# Reviewing a minibinder against a Pantoea TetR/AcrR regulator

The surface covered by this binder lay around the N-terminus of a TetR/AcrR family transcriptional regulator from Pantoea. It took in the opening loop and first helix, a nearby loop and helix, and a charged helical stretch further along the chain. The binder, a 63-residue minibinder, faced it mainly with its second and third helices.

Target sequence: MKVDSFKDLIKKAALNLFKEKGLNNVSTRDLNARLNISRSHMYHYYSNWEELKLDAIKKLLDDDVNDYFLKKKESDTGKVSEELLYFLDYLLPDAPSSHWILYLEIWPLSARDQRYADLIHANLLQWNEIVEDIITRGIEAGEFTSANSQVSARQIAAVLDGYSSMIILDYSEEKRALFLKEIFDFSLQVLR

Starting binder: MTHTERLEEAFEIARERGSQEGVEAVFDTALAALASMTSEEEKDEFIRAFLRNARDYNERMAQ

Backbone model:
């Protein structure tokens, strides 16, 4: 975890506004007012609004990956399958949140703006690499079997994404618990 | 407590906890402080304090 510069404070303020008002409803005027600093001060850090938005969204995505590792605890039993369950539990949406809504707002942008597409793709690759590493370590420990760990990782990630889209439309704690179990059971079948 | 003292306290708590929530609390503290200021001189001084404390935090967490 690091706090690099005043850029991180600017990006945090921007992300707060995006979550409060919606990505497309935030202007530079809104951000200057929230930070209580001049427009000229902002331009020391960013040449334009789109550059700032991209960097703020990158921070959102990177902070989630960092948070995952900071909150990850050593397994009580030493089982890699417990780490896999933690991975799934971390990524499966909780109650509806402005964080999740912001994620939904950036995906359509990727269809028409390669900069957002590249950013989202890099983030997806990070998560896929994380679960593939879990799978590889499970194979080494004798807990998992897979003919192709990259394919297994992709399949598990795809099922997780599918359940995530279902849960955000009609959330309940019972449904979340059920979905997490279903995803985990599927994952263990893939890795049998 | 001054804004700078609150900021320093927030950074120390974040360092001790080693958590994203701690870092988020630092940002929340800094944003609240800036929002409350009316003097450009005070804001500039606070931004310098933020940068100094952030540098110290990053150095300590890299160890």
């Amino acid at each position: 975890m690091k706090v690099d510069s005043f850029k991180d404070l600017i990006k945090k303020a921007a992300l707060n506004l995006f979550k409060e008002k919606g990505l497309n409803n935030v202007s530079t005027r809104d951000l200057n007012a929230r930070l209580n600093i001049s427009r000229s001060h902002m331009y020391h850090y960013y040449s334009n609004w789109e550059e700032l938005k991209l960097d703020a969204i990158k921070k959102l995505l990177d902070d989630d990956v960092n948070d995952y590792f900071l909150k990850k605890k050593e397994s009580d039993t030493g089982k890699v399958s417990e780490e896999l369950l933690y991975f799934l539990d971390y990524l499966l949406p909780d109650a509806p949140s402005s964080h999740w809504i912001l994620y939904l707002e950036i995906w359509p942008l990727s269809a028409r703006d390669q900069r957002y597409a590249d950013l989202i793709h890099a983030n997806l690759l990070q998560w896929n690499e994380i679960v593939e590493d879990i799978i590889t370590r499970g194979i080494e420990a004798g807990e998992f079997t897979s003919a192709n760990s990259q394919v297994s990782a992709r399949q598990i990630a795809a099922v997780l994404d599918g359940y995530s889209s279902m849960i955000i439309l009609d959330y309940s704690e019972e449904k979340r618990a059920l979905f997490l179990k279903e995803i985990f059971d599927f994952s263990l079948q893939v890795l049998r | 407590m001054t804004h700078t003292e609150r900021l320093e306290e927030a950074f120390e708590i974040a360092r001790e906890r080693g958590s994203q929530e701690g870092v988020e609390a630092v940002f929340d503290t800094a944003l609240a402080a800036l929002a409350s200021m009316t003097s450009e001189e005070e804001k500039d001084e606070f931004i310098r304090a933020f940068l100094r404390n952030a540098r110290d935090y990053n150095e300590r967490m890299a160890q």

All structures and binding effects described here were computed, so however plausible they seem, they remain unmeasured predictions. Each variant was built on the best design so far, called the reference, and compared with it. Mutations always refer to the binder.

## Helices 1 and 2

F11G+E21L caused a large fall in predicted affinity. In the starting design, binder Phe11 on helix 1 rested against target Val3, while Glu21 on helix 2 formed a salt bridge with target Lys71 and sat near the like-charged Asp67. The variant could not be placed reliably on the target. Glycine removed an aromatic side chain and may have loosened its helix, and leucine could not pair with a lysine, but the two effects could not be separated.

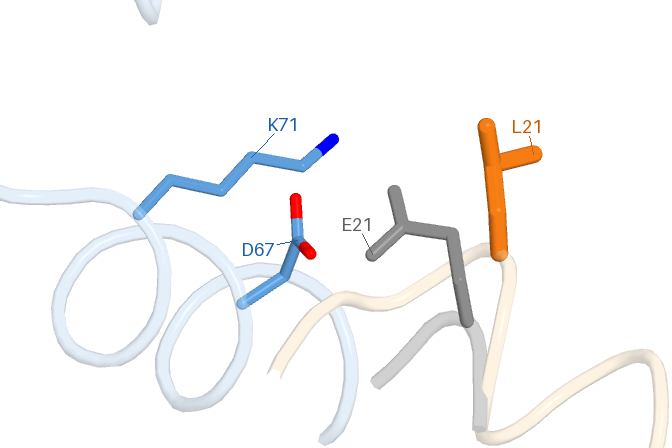
E21L beside target Asp67 and Lys71, with the old side chain in gray, the new one in orange and target residues in blue. Here and below, any dashes link polar atoms that lie close in one sampled model; the discussion ignores those that don't recur across predictions.

## The end of helix 2 and its surroundings

Predicted affinity fell steeply with L34S. Binder Leu34 had leaned on target Phe6 and made a backbone hydrogen bond to target Asn36. No dependable binding mode emerged with serine. Since serine has the same backbone groups, the likelier cause was the loss of a well-fitting hydrophobic side chain.

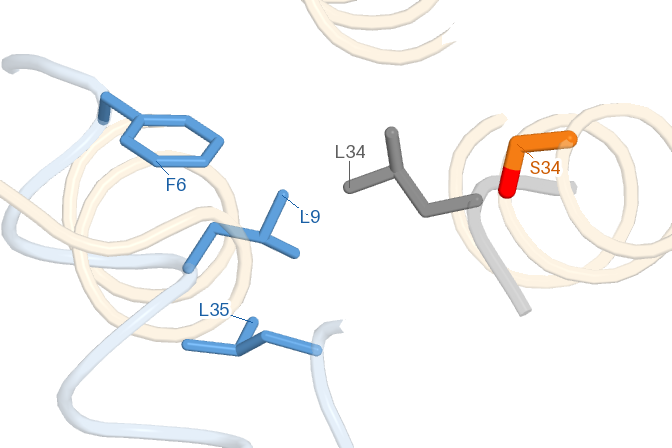
L34S laid onto the earlier design's pose, with target Phe6, Leu9 and Leu35.

L31M also lowered predicted affinity sharply. Binder Leu31 had lain against Leu9 and Ala13 on the target's first helix, and with methionine the complex became uncertain. Both side chains are hydrophobic, which suggested that the compact, branched shape of leucine suited this surface better than a longer, flexible chain.

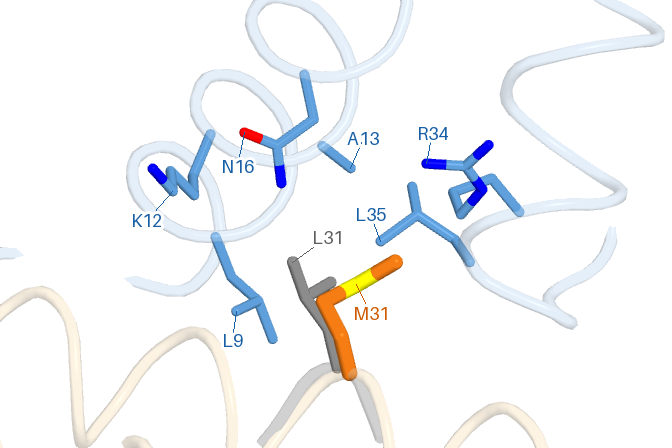
L31M superimposed on the earlier pose, near target Leu9, Lys12, Ala13, Asn16 and Leu35.

With D44E, on neighboring helix 3, predicted affinity dropped a long way. Binder Asp44 had only grazed target His41, yet the glutamate variant had no trustworthy placement. The charge was unchanged, and so faint a contact did not explain the size of the effect.

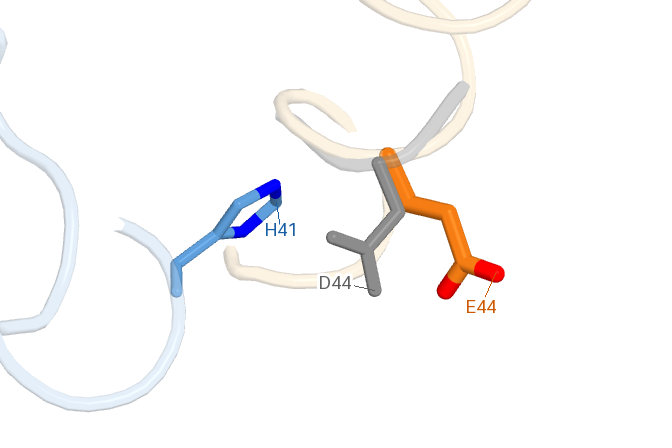
D44E laid onto the earlier pose beside target His41.

L34I brought a large fall in predicted affinity. The model no longer settled on a complex, although isoleucine matches the size and hydrophobicity of the leucine that had met target Phe6. Isoleucine branches closer to the backbone, so this result and the serine one together pointed to a need for a particular shape at binder position 34.

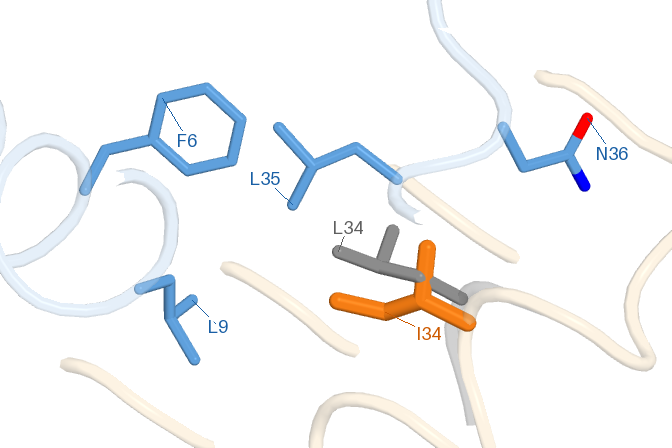
L34I with target Phe6, Leu9, Leu35 and Asn36.

## Helix 3 and the surface around target Phe6

L51D raised predicted affinity and became the reference. Binder Leu51 had made nonpolar contact with target Ser5 and Phe6. Aspartate stayed against Ser5 and added hydrogen bonds to the backbone of Phe6 and to target Tyr45. Backbone amides near the start of a helix often lack partners, and a short carboxylate is well suited to supplying one, which may explain the gain.

The surrounding contacts shifted too. Binder Asp44 now hydrogen-bonded to target His41, and binder Ile47 reached target His41 and Tyr45. On helix 2, Glu21 lost its salt bridge to target Lys71, Gln20 left target Asp67, and Phe27 left target Val3.

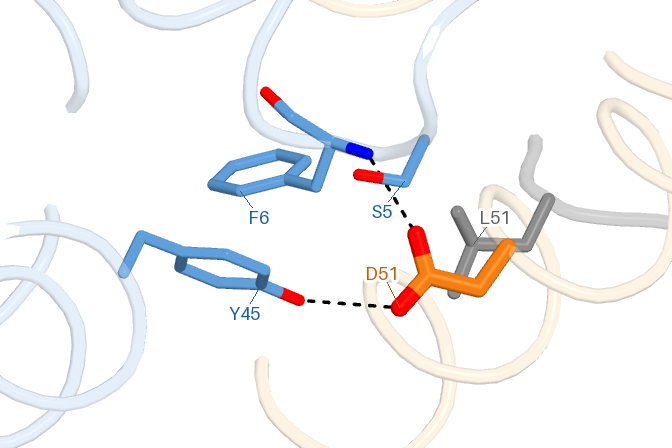
L51D with target Ser5, Phe6 and Tyr45.

Predicted affinity rose with E40I+N58F, and both mutations were carried into the new reference. Binder Glu40 had only skimmed target Ser38 and His41, whereas isoleucine settled against His41. At the other end of helix 3, Phe58 gave up the hydrogen bond from Asn58 to the target's Val3 backbone, kept contact with Lys2 and added Asp4. Binder Phe27 regained target Val3, while binder Lys43 and Ala54 reached target His41 and Asp4, respectively. Broader nonpolar contact at the helix ends may have helped, but neither mutation could be credited alone.

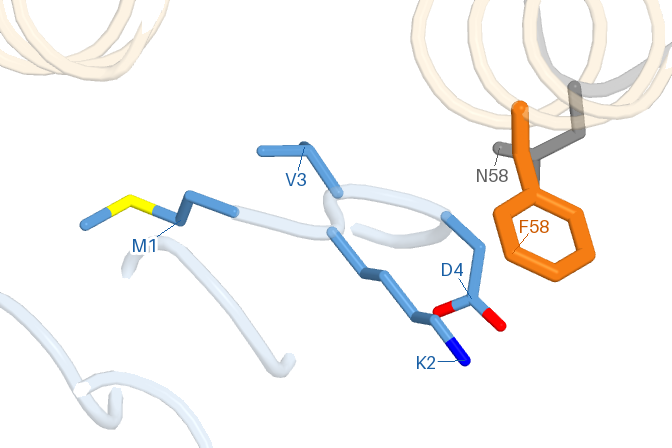
N58F beside target Met1, Lys2, Val3 and Asp4.

L34Y sent predicted affinity far below the reference. Binder Leu34 by then touched target Ile37 as well as Phe6, and tyrosine left the binder without a convincing position. A smaller residue, an isomer and a larger aromatic had all fared badly here, consistent with a snug site shaped for leucine.

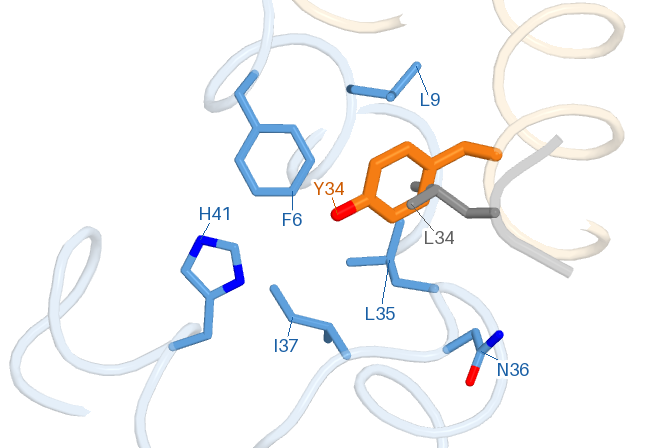
L34Y among target Phe6, Leu9, Leu35, Asn36, Ile37 and His41.

D44A left predicted affinity about the same and was not kept. Alanine lost the hydrogen bond to target His41 and remained only at the edge of contact with it. Binder Lys43 and Ile47 lost their respective contacts with target His41 and Tyr45, while binder Phe27 gained target Lys59. The hydrogen bond therefore seemed dispensable. Position 44 may have tolerated shortening better than lengthening, although glutamate had been tried on a different reference.

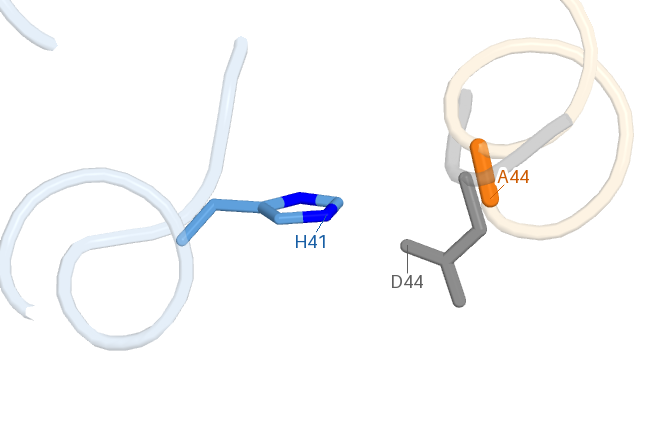
D44A next to target His41.

## Along helix 2

S19Y+A35K produced a steep fall in predicted affinity. Binder Ser19, in the loop before helix 2, had no consistent target contact, and Ala35 merely brushed target Asn36. Both were replaced by much larger residues, and the resulting complex was too uncertain to interpret. The old contacts explained neither the loss nor which mutation caused it.

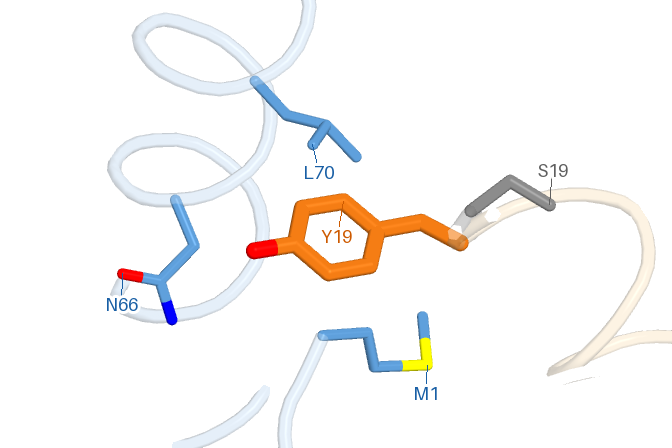
S19Y laid onto the earlier pose, with target Met1, Asn66 and Leu70.

Predicted affinity fell with F27P+F58N. Binder Phe27 had spread across target Val3, Asp8, Leu9 and Lys12, whereas proline touched only Leu9. Restoring Asn58 recovered the hydrogen bond to the target's Val3 backbone but gave up Asp4. Binder Glu24 lost its salt bridge to target Lys12, Ala30 left target Leu9, and Asp44 lost its bond to target His41. New contacts from binder Val26 to target Val3 and binder Phe50 to target Asp4 evidently did not compensate. A proline within helix 2, replacing a broad aromatic contact, was a plausible cause, though the reversion at 58 may have contributed.

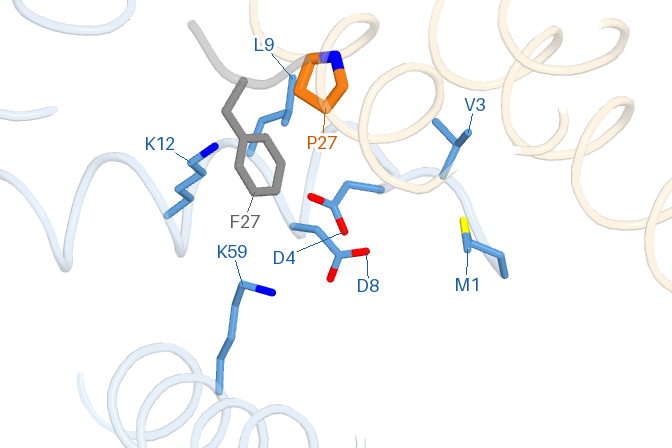
F27P with target Val3, Asp8, Leu9, Lys12 and Lys59.

## The inner face of helix 3

D51M cut predicted affinity heavily. Methionine could not reproduce the hydrogen bonds from binder Asp51 to the target's Phe6 backbone and Tyr45, and no reliable complex was found. Because the original leucine had supported a modelled complex without those bonds, their loss was probably only part of the cause, with methionine's length or flexibility perhaps adding to it.

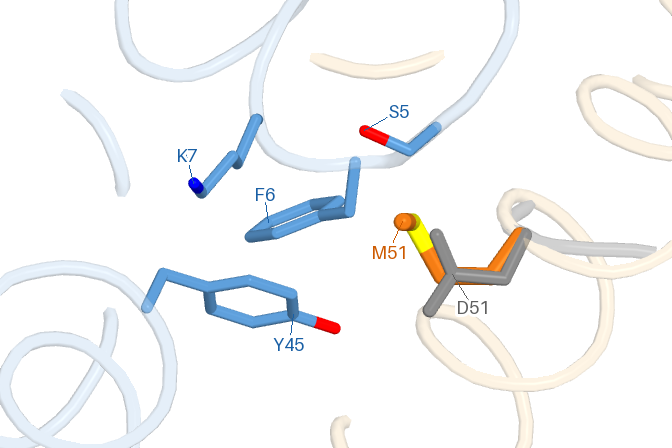
D51M superimposed on the earlier pose, with target Ser5, Phe6, Lys7 and Tyr45.

The fall in predicted affinity was also large for F50S. Binder Phe50 had covered target Val3, Ser5, Phe6 and Leu9, spanning the opening loop and first helix. With serine, the binding mode was unresolved. A small polar side chain presumably left this largely hydrophobic patch unfilled.

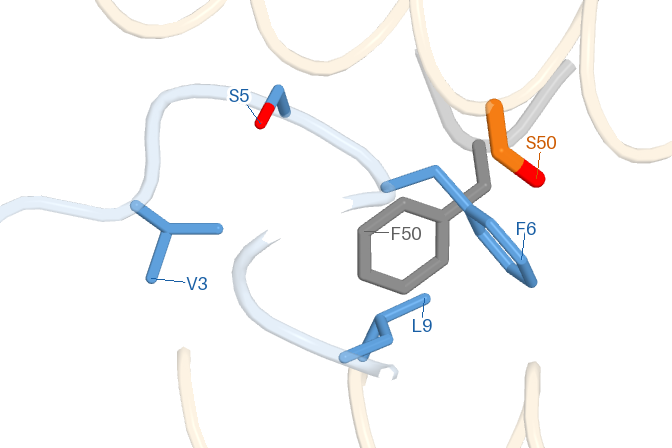
F50S facing target Val3, Ser5, Phe6 and Leu9.

I47V+F50K lowered predicted affinity greatly. Binder Ile47 had contacted target Phe6, His41 and Tyr45. Valine shortened that side chain, while lysine put a charge where the ring of Phe50 had been, and the variant lacked a credible placement. Given the serine result, losing Phe50 could have been enough, so the effect of valine remained unknown.

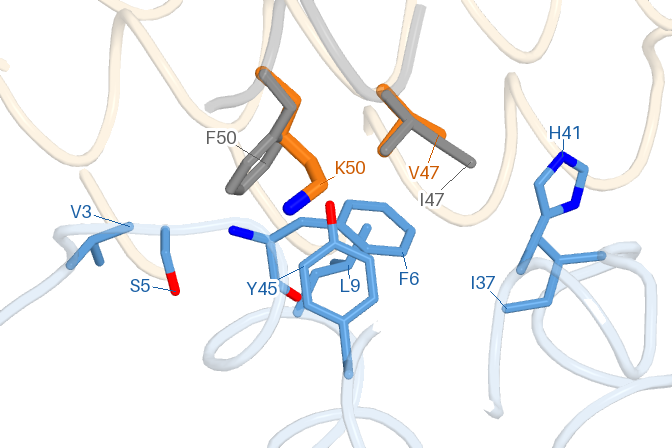
F50K and I47V laid onto the earlier pose, with target Val3, Phe6, Leu9, Ile37, His41 and Tyr45.

Y57F made little difference to predicted affinity, and the reference stayed. Both rings at binder position 57 lay against target Val3, suggesting that the tyrosine hydroxyl added little.

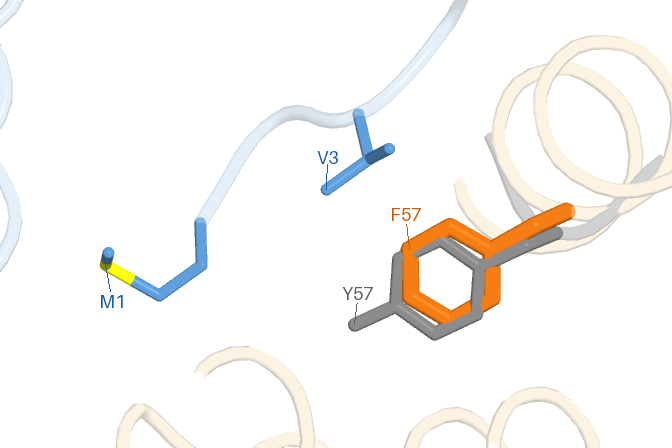
Y57F beside target Met1 and Val3.

## The charged edges

With E24F, predicted affinity fell. Binder Glu24 had formed a salt bridge with target Lys12. Phenylalanine still touched that lysine and also reached target Met1, but the added nonpolar contact apparently did not make up for the lost charge pairing.

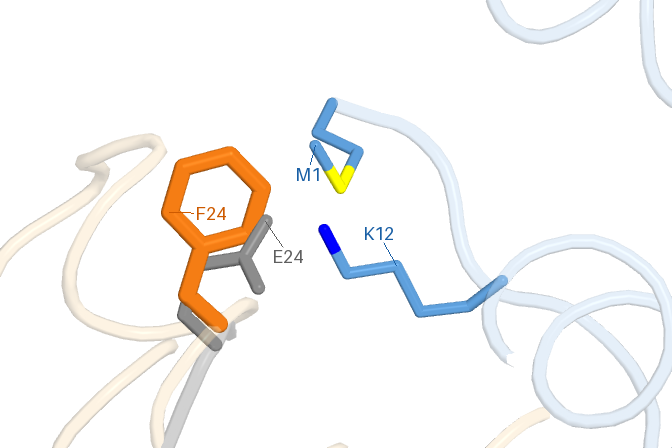
E24F with target Met1 and Lys12.

Predicted affinity held roughly level with A14L+A35R, which was not carried forward. Binder position 14 had no lasting target contact as either residue. Where Ala35 had brushed target Asn36, Arg35 hydrogen-bonded to the backbone of target Arg34, at the price of bringing like charges together. Binder Leu31 gained target Leu35, while binder Ala30, Leu31 and Phe50 all lost target Leu9. Gains and losses may have cancelled. The tolerance of arginine here also hinted, without proving it, that Tyr19 had been the difficulty in S19Y+A35K.

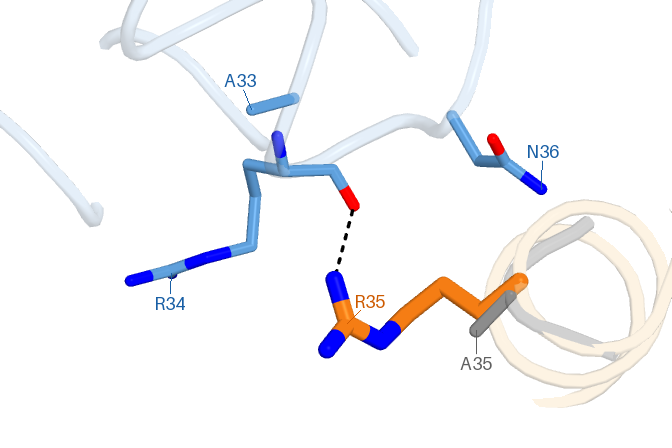
A35R near target Ala33, Arg34 and Asn36.

Q20R raised predicted affinity and became the reference. Binder Gln20 had touched only target Met1. Arginine kept that contact and extended to target Asp63, Asp64 and Asp67, forming salt bridges with Asp64 and Asp67. Binder Glu21 recovered its salt bridge to target Lys71 and Phe27 gained target Lys59, though Lys43 left target His41. A long, positively charged side chain seemed a natural match for this cluster of aspartates.

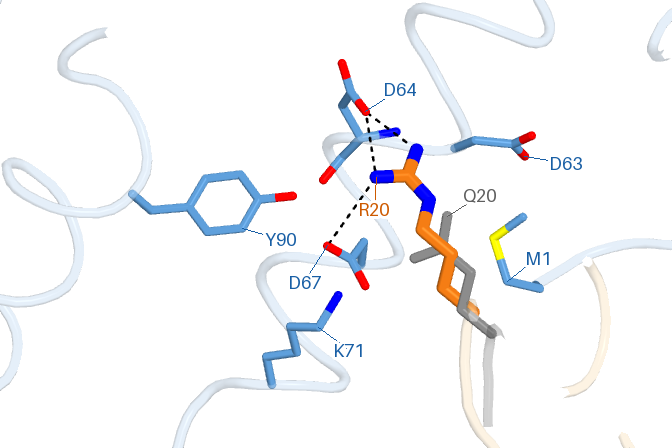
Q20R with target Met1, Asp63, Asp64, Asp67 and Lys71.

## What the predictions favored

The best design overall carried Q20R+E40I+L51D+N58F. Its predicted affinity was far above that of the start, and its interface was modelled with confidence.

Final binder: MTHTERLEEAFEIARERGSREGVEAVFDTALAALASMTSIEEKDEFIRAFDRNARDYFERMAQ

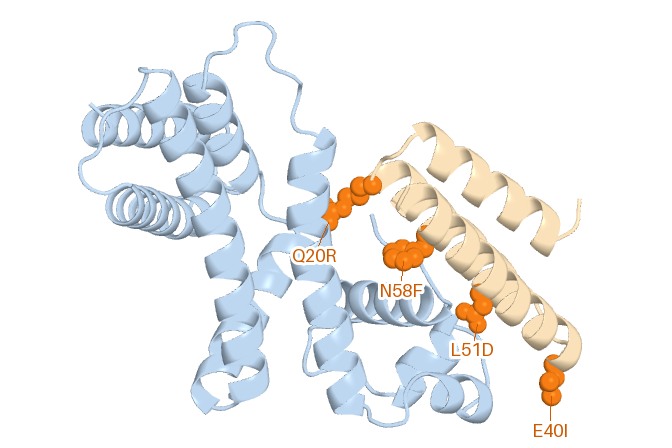
The whole final complex, with the target in pale blue, the binder in pale orange and the side chains that differ from the start as orange spheres.

The predictions favored a closely fitted hydrophobic center over target Val3, Phe6 and Leu9, with leucines at binder positions 31 and 34 and phenylalanine at 50. Binder Phe27 and Ile47 also made broad contacts, though neither was mutated alone. Around this center, they favored polar groups with specific partners: binder Asp51 for the target's Phe6 backbone and Tyr45, Glu24 for target Lys12, and Arg20 for target Asp64 and Asp67. Binder Ile40 and Phe58 were supported only as a pair, and Ile40 was not among the final design's steady contacts.

There was some freedom at the margins, where binder position 57 accepted either aromatic residue tried and position 44 accepted alanine. The predictions argued against reshaping either central leucine, even conservatively, making position 50 small or polar, lengthening Asp44 to glutamate, or replacing Glu24 or Asp51 with a hydrophobic side chain.